# Designing a minibinder against shikimate kinase

Shikimate kinase phosphorylates shikimate on the pathway to the aromatic amino acids. The target here comes from Spirochaetaceae, and the binder is a helical protein of 77 residues.

Target sequence: MSNLVLIGMPGAGKSTVGVLAAKVLGMDFVDTDVIIQQAAGRLLPEIIQEEGIDEFLDIEGEILGSLDLTDTVVSTGGSAVMRPAAVSSLGKGGLVVYLSVPTDEIERRVTNLADRGIAMGPGQNLQGVFAEREPRYREAADVIIDCSGRDIEAVVHAVAEAWHAS

Starting binder: RSREENRRAFLRYLDRVAREEGGEEARLIVFAQALLGGRAELFLRQFGLDADDVEELAEEEFDPEEFERIERLVERF

Backbone model:
């Protein structure tokens, strides 16, 4: 049995939607950012600051690609799709779900991007990150859920329905 | 890693959830699921915590009335 993998921008609700979807589906829950920090012994902002964005993306891809998870809802960092083999590996035999949230809604949710370890290159802002990643989210996803204007209950049920239909 | 460092890491994660996903309600949803979910062991193990740790944190960190409200919300799922 395999995993339900949530992808999407930082602030898309992957943790809150993820834990509730795991409850509805009777599955485990993990957050890959926590796994990365444990494996590296460092916080994500420290890794990005000290190693740079490309090295962080390589570290992320390697760790995620090495995970042996089953029957698990997996919340991924917003940059995971920049190494698509890792996302494909996590979602093998399961389902990759993109939680699509408009960038203006993301901006209202997220008040300090740097503190969250959001992997951004020099001179990037949230709109630039979105433009770079949006095609990657759509390419990686088996299912795209439009979260705009929906409350958490509606999004969780849409995720659970996608899992059962898969 | 020490027990205190593990608990701090978990609280830091919850703070990130609050800042990123919907404020204190989002934080409480994730915490309530960690405490009351039937399949929370893998999630807690990411932080080096067990259920006793989460129960102690709940008593230390949260208003019981607000926690009960969020608990009832989570139980609807």
């Amino acid at each position: 049995m395999s995993n339900l993998v949530l992808i999407g921008m930082p602030g898309a609700g992957k943790s809150t939607v993820g834990v509730l979807a795991a409850k509805v589906l009777g599955m485990d829950f993990v957050d890959t950012d926590v796994i990365i920090q444990q494996a590296a012994g460092r916080l994500l902002p420290e890794i990005i600051q000290e190693e740079g964005i490309d090295e962080f993306l390589d570290i992320e891809g390697e760790i995620l690609g090495s995970l042996d998870l089953t029957d698990t809802v997996v919340s991924t960092g917003g940059s995971a799709v920049m190494r698509p083999a890792a996302v494909s590996s996590l979602g093998k035999g399961g389902l990759v779900v993109y939680l699509s949230v408009p960038t203006d809604e993301i901006e209202r949710r997220v008040t300090n991007l740097a503190d969250r370890g959001i992997a951004m290159g020099p001179g990037q802002n949230l709109q630039g990150v979105f433009a770079e990643r949006e095609p990657r989210y759509r390419e990686a996803a088996d299912v795209i859920i439009d979260c705009s204007g929906r409350d958490i209950e509606a999004v969780v049920h849409a995720v659970a329905e996608a899992w059962h239909a898969s | 890693r020490s027990r205190e460092e593990n608990r701090r890491a978990f609280l830091r994660y919850l703070d990130r959830v609050a800042r990123e996903e919907g404020g204190e309600e989002a934080r409480l949803i994730v915490f309530a699921q960690a405490l009351l979910g039937g399949r929370a062991e893998l999630f807690l193990r990411q932080f080096g915590l067990d259920a006793d740790d989460v129960e102690e944190l709940a008593e230390e960190e949260f208003d019981p009335e607000e926690f009960e409200r969020i608990e009832r919300l989570v139980e609807r799922f």

The site centers on the target helix running from K14 to V24 and the neighboring strand from D28 to D31. Around them lie target D33, V34 and Q38, a loop leading to R116, and a helix bearing I152, E153 and V156.

All structures and outcomes below are computed, and none comes from an experiment. Each round makes substitutions in the template, the best design so far, and is judged against it. Residues belong to the binder unless identified as the target's.

## The first helix and its surroundings

Round 1 combines R1F, E20D and E21V, and predicted binding is much weaker. At the end of helix 1, E21 hydrogen-bonds to the backbone and side chains of target S15 and T16. Valine cannot do this and merely rests against target T16 and I152. D20 keeps the salt bridge to target R116, while F1 exchanges a hydrogen bond to target Q38 for packing. The lost E21 bonds are a plausible cause, though the three effects cannot be separated.

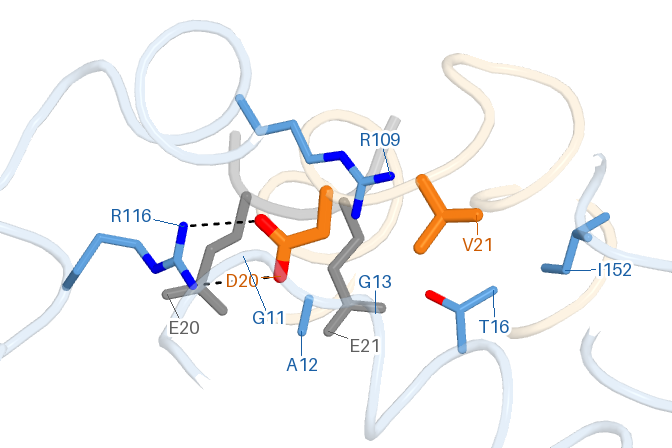
E21V and E20D near target G11, T16 and R116, with old side chains in gray, new ones in orange and target residues in blue. In every panel, a dashed line is a polar contact in that particular model; the discussion ignores those that don't recur across predictions.

Round 2 introduces R16H, A26Y and R76N, and scores below the template. R16 in helix 1 forms salt bridges with target D31 and D33, as R76 in helix 5 does with target E153. Neither the shorter histidine nor the neutral asparagine maintains these pairings. Y26 gains packing against target T16, apparently too little to compensate.

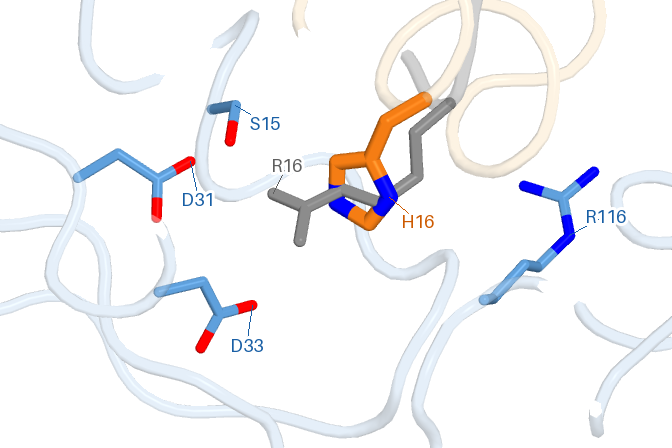
R16H beside target D31, D33 and R116.

With Y13M, R16L and E75I, round 3 is a far poorer predicted binder. Y13 in helix 1 lies against target D31 and V34 and hydrogen-bonds to target S15 and D31; methionine retains only the V34 contact. L16 brings a hydrocarbon, rather than a positive charge, to target D33. Position 75 is peripheral either way, so the lost polar interactions are the likelier explanation.

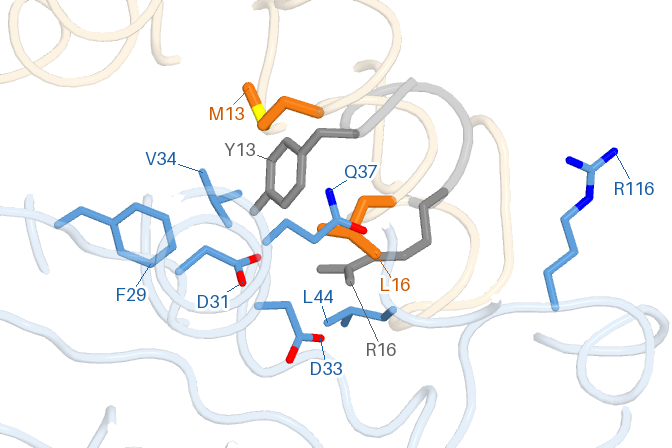
R16L and Y13M near target D31, D33, V34 and Q37.

Round 4 makes E21Q, V74I and F77L, and ranks lower. Glutamine still bonds to target T16 but no longer to S15. Backbone amides at the start of a helix suit a negative group, which may explain a preference for glutamate. At the binder's C-terminus, I74 loses contact with target L20, and L77 misses target V24 and V156, both of which phenylalanine reaches.

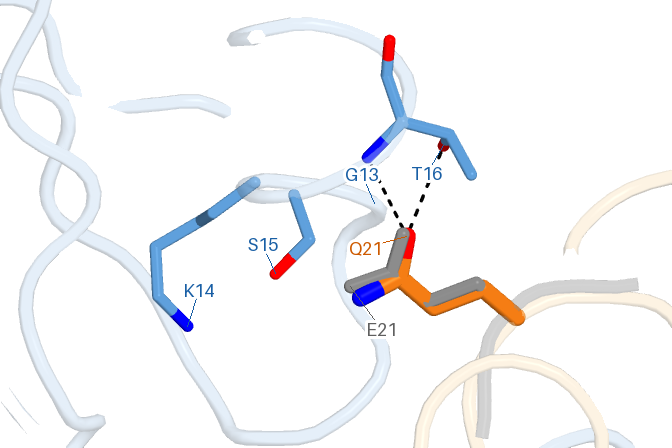
E21Q beside target G13, K14, S15 and T16.

## The middle helices and the target's loops

G37S and D52E, in round 5, are predicted to be tolerated, with essentially no change in rank. Neither the loop position nor the one in helix 4 engages the target consistently, before or after. The template stays as it is.

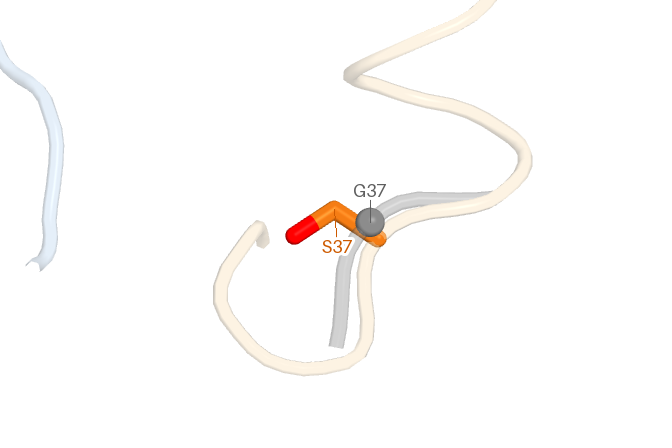
G37S, with no target residue near enough to be drawn.

Round 6 brings together Y13N, E20D and A26M, and scores far below the template. N13 touches target V34 but forms neither of tyrosine's hydrogen bonds, and E21 also loses its bond to the side chain of target S15. Since D20 still pairs with target R116 and M26 adds packing on target T16, suspicion falls mainly on position 13.

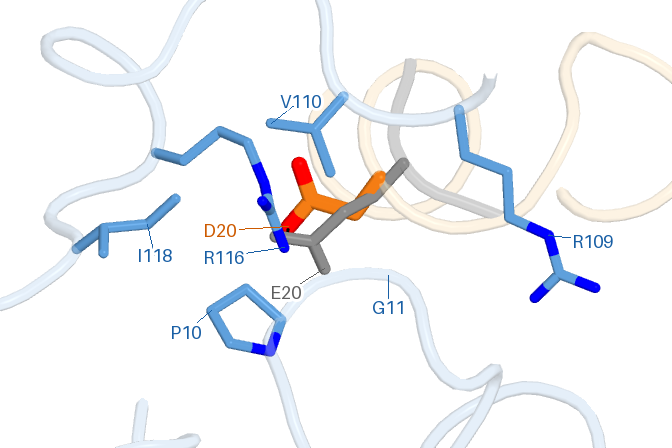
E20D near target P10, G11, R109 and R116.

The set I29A, F43Y and F47W in round 7 is predicted to be severely damaging. These positions in helices 2 and 3 keep their respective target partners, L20, F29 and V34, so the direct contacts explain little. Nearby, Q33 loses target K23 and L42 loses target V30. Shrinking one hydrophobic side chain while enlarging two others may disturb how the helices sit.

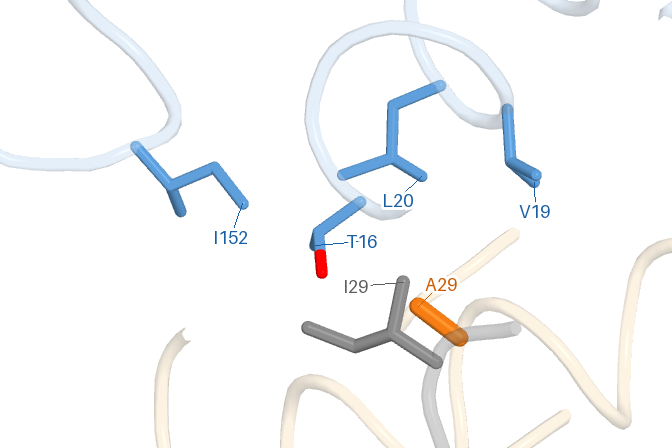
I29A among target T16, V19, L20 and I152.

Round 8 pairs R19E with E20D and ranks about level with the template. R19 only grazes the target loop, whereas E19 hydrogen-bonds through its backbone to target T111. D20 preserves the salt bridge to target R116, suggesting that either acid can serve there. Neither substitution is retained.

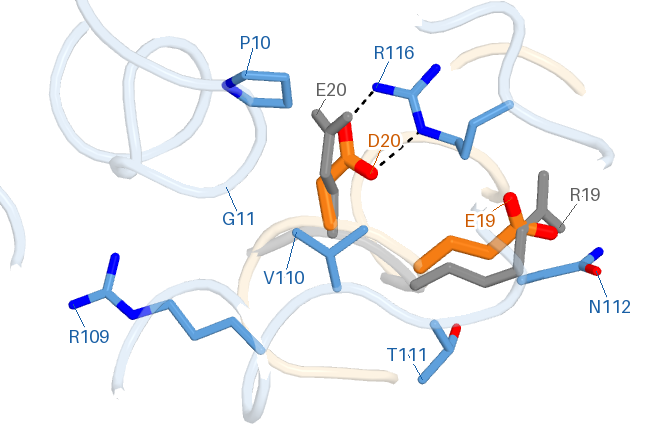
E20D and R19E near target R109, T111 and R116.

In round 9, R19E comes with Q46S, and predicted binding is stronger. E19 now forms a salt bridge with target R116, replacing a positive charge near that arginine with a complementary one. Q46 in helix 3 packs against target V30 and V34 and bonds to the backbone of target D31, while serine gives up these contacts. Any benefit of serine is therefore not evident from its contacts, although R19E brought no net gain with its previous partner. Both substitutions enter the template.

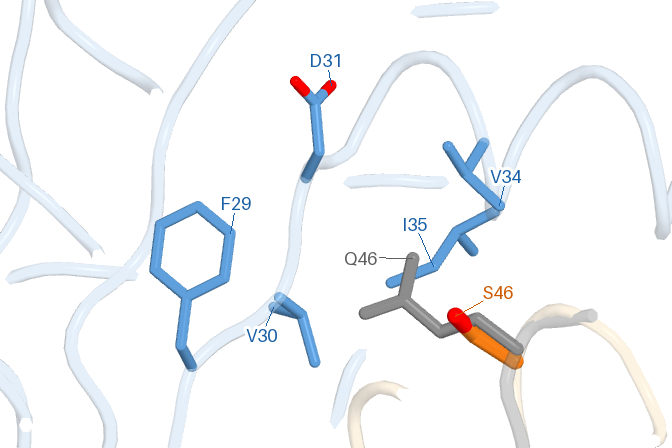
Q46S near target V30, D31 and V34.

## The target's strand and flanking helices

Round 10 tests Y13W and R39K, giving a poorer predicted binder. Tryptophan adds packing on target F29 and keeps a bond to target D31, but loses the one to target S15. In the loop, K39 still pairs with target D71 but lacks arginine's salt bridge to target D28 and its bond to the backbone of target G26. Both conservative changes thus sacrifice specific polar contacts.

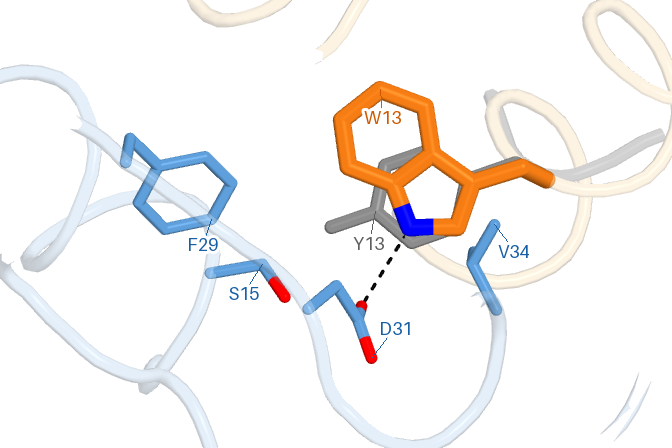
Y13W beside target S15, F29, D31 and V34.

Round 11, with E20Q, E21Y and L42D, ranks much lower. Y21 packs against target G13, T16, V17 and I152 but, like valine earlier, makes none of glutamate's hydrogen bonds. Q20 removes a negative charge from the vicinity of target R116. D42 loses leucine's contact with target V30 and sits close to target D28, where like charges should repel.

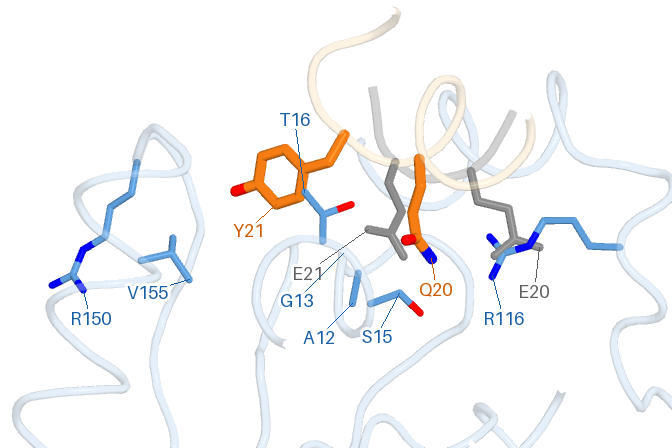
E21Y and E20Q near target G13, S15, T16 and R116.

The substitutions L36N, A40N and L73F of round 12 are predicted to be advantageous. In helix 5, F73 reaches target I152, a hydrophobic partner that leucine does not steadily engage. Position 36 stays clear of the target and position 40 only brushes target D28, though the backbone of F43 gains a bond to that residue. The aromatic contact is the most direct explanation, but it is not tested alone. All three join the template.

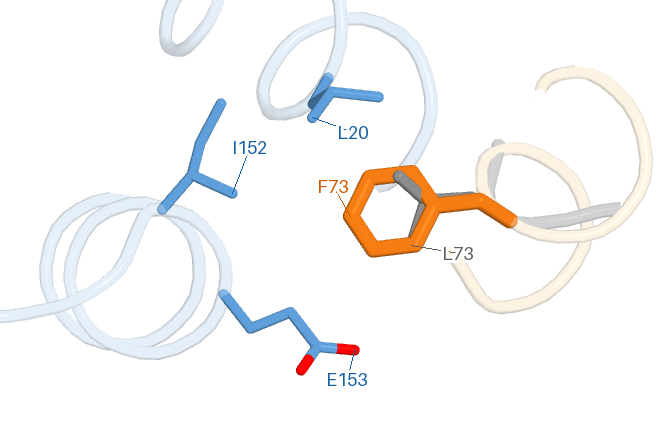
L73F near target L20, I152 and E153.

Round 13 makes R45M and V74I, and predicted binding is essentially unchanged. M45 gives up only a marginal contact with target Q38, and I74 covers target L20 and K23 just as valine does. This suggests that I74 was not the main liability in round 4. The template is kept.

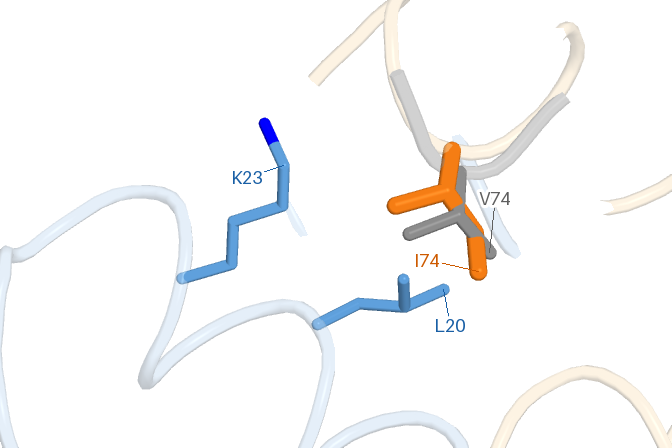
V74I beside target L20 and K23.

L42H and F77V in round 14 score below the template. H42 keeps the backbone bond to target D28 and adds packing on target V30 and L69. V77, however, barely reaches the patch of target L20, V24, E153 and V156 that phenylalanine covers. Both smaller residues tried at 77 accompany a decline, consistent with a need for a large hydrophobic group.

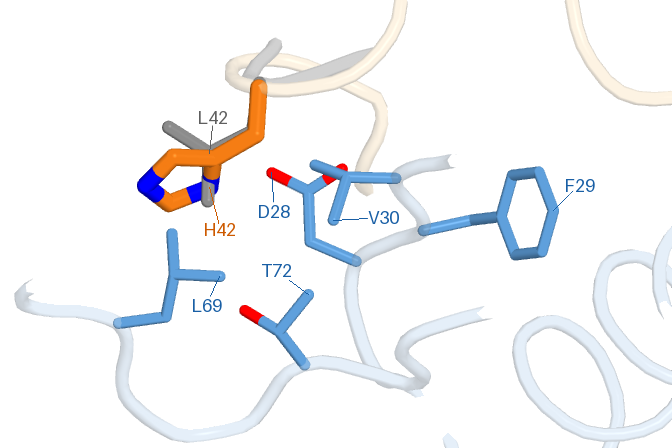
L42H near target D28, V30 and L69.

Round 15 restores starting residues through N40A, S46Q and F73L, and predicted binding is weaker. Q46 regains its contacts, but L73 leaves target I152, and the backbones of L42 and F43 lose their bonds to target D28. The result supports N40, S46 and F73 as a group, and shows that E19 and N36 alone do not sustain the template's rank.

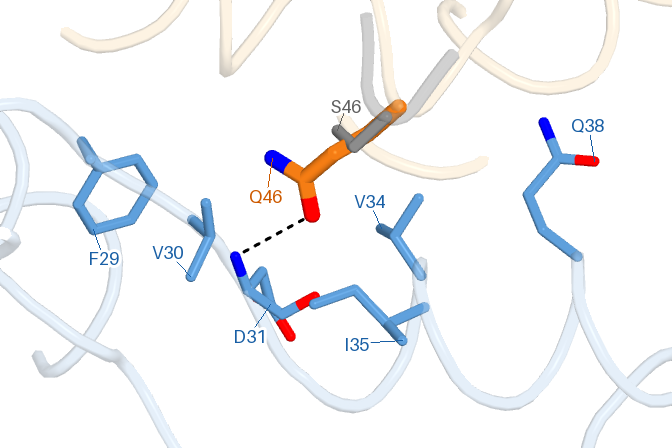
S46Q near target V30, D31, V34 and Q38.

Round 16 combines Y13N with R16E and ranks lower. This time N13 bonds to target D31, but it still misses target S15. E16 loses the salt bridge to target D33 and finds no lasting partner, as might be expected of an acid facing an acidic patch.

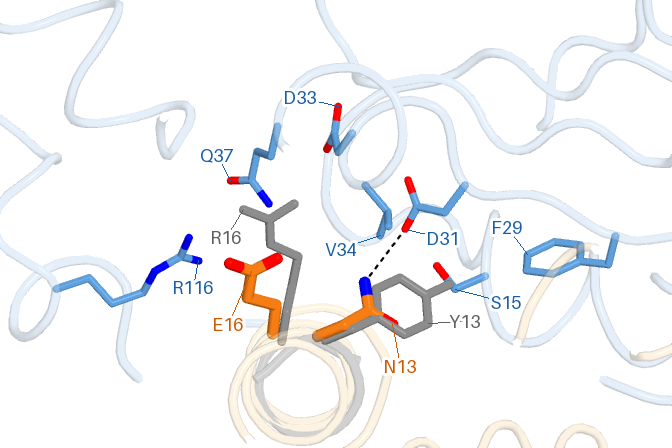
Y13N and R16E near target S15, D31, D33 and V34.

## What the target wants from a binder

The best design is the template from round 12, carrying R19E, L36N, A40N, Q46S and L73F. It ranks far above the starting binder, and its interface is predicted with confidence. The salt bridge from E19 does not persist in this model, where E20 pairs with target R116.

Final binder: RSREENRRAFLRYLDRVAEEEGGEEARLIVFAQALNGGRNELFLRSFGLDADDVEELAEEEFDPEEFERIERFVERF

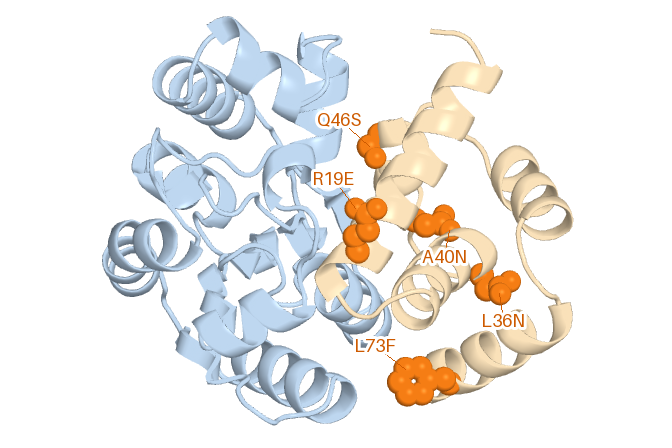
The final complex, with the target in pale blue, the binder in pale orange and side chains that differ from the start as orange spheres.

Because substitutions were made in groups, preferences at single positions are inferences. In helix 1, the predictions favor precise polar matches: glutamate at 21 for target S15 and T16, tyrosine at 13 for target S15, D31 and V34, and arginine at 16 for target D33. Position 20 appears to accept either acid near target R116.

Elsewhere they favor phenylalanine at 73 and 77, over target I152 and the patch around target L20, V24 and V156, with valine or isoleucine at 74. I29, F43 and F47 are best kept together. R39 and R76 complement target D71 and E153, and the backbone around 41 to 43 bonds to target D28, in a design with N40 and S46.

The predictions disfavor hydrophobic replacements for the polar anchors, acids facing target D28 or D33, and a smaller side chain at 77. Extra packing generally does not appear to repay the loss of a well-placed hydrogen bond or salt bridge.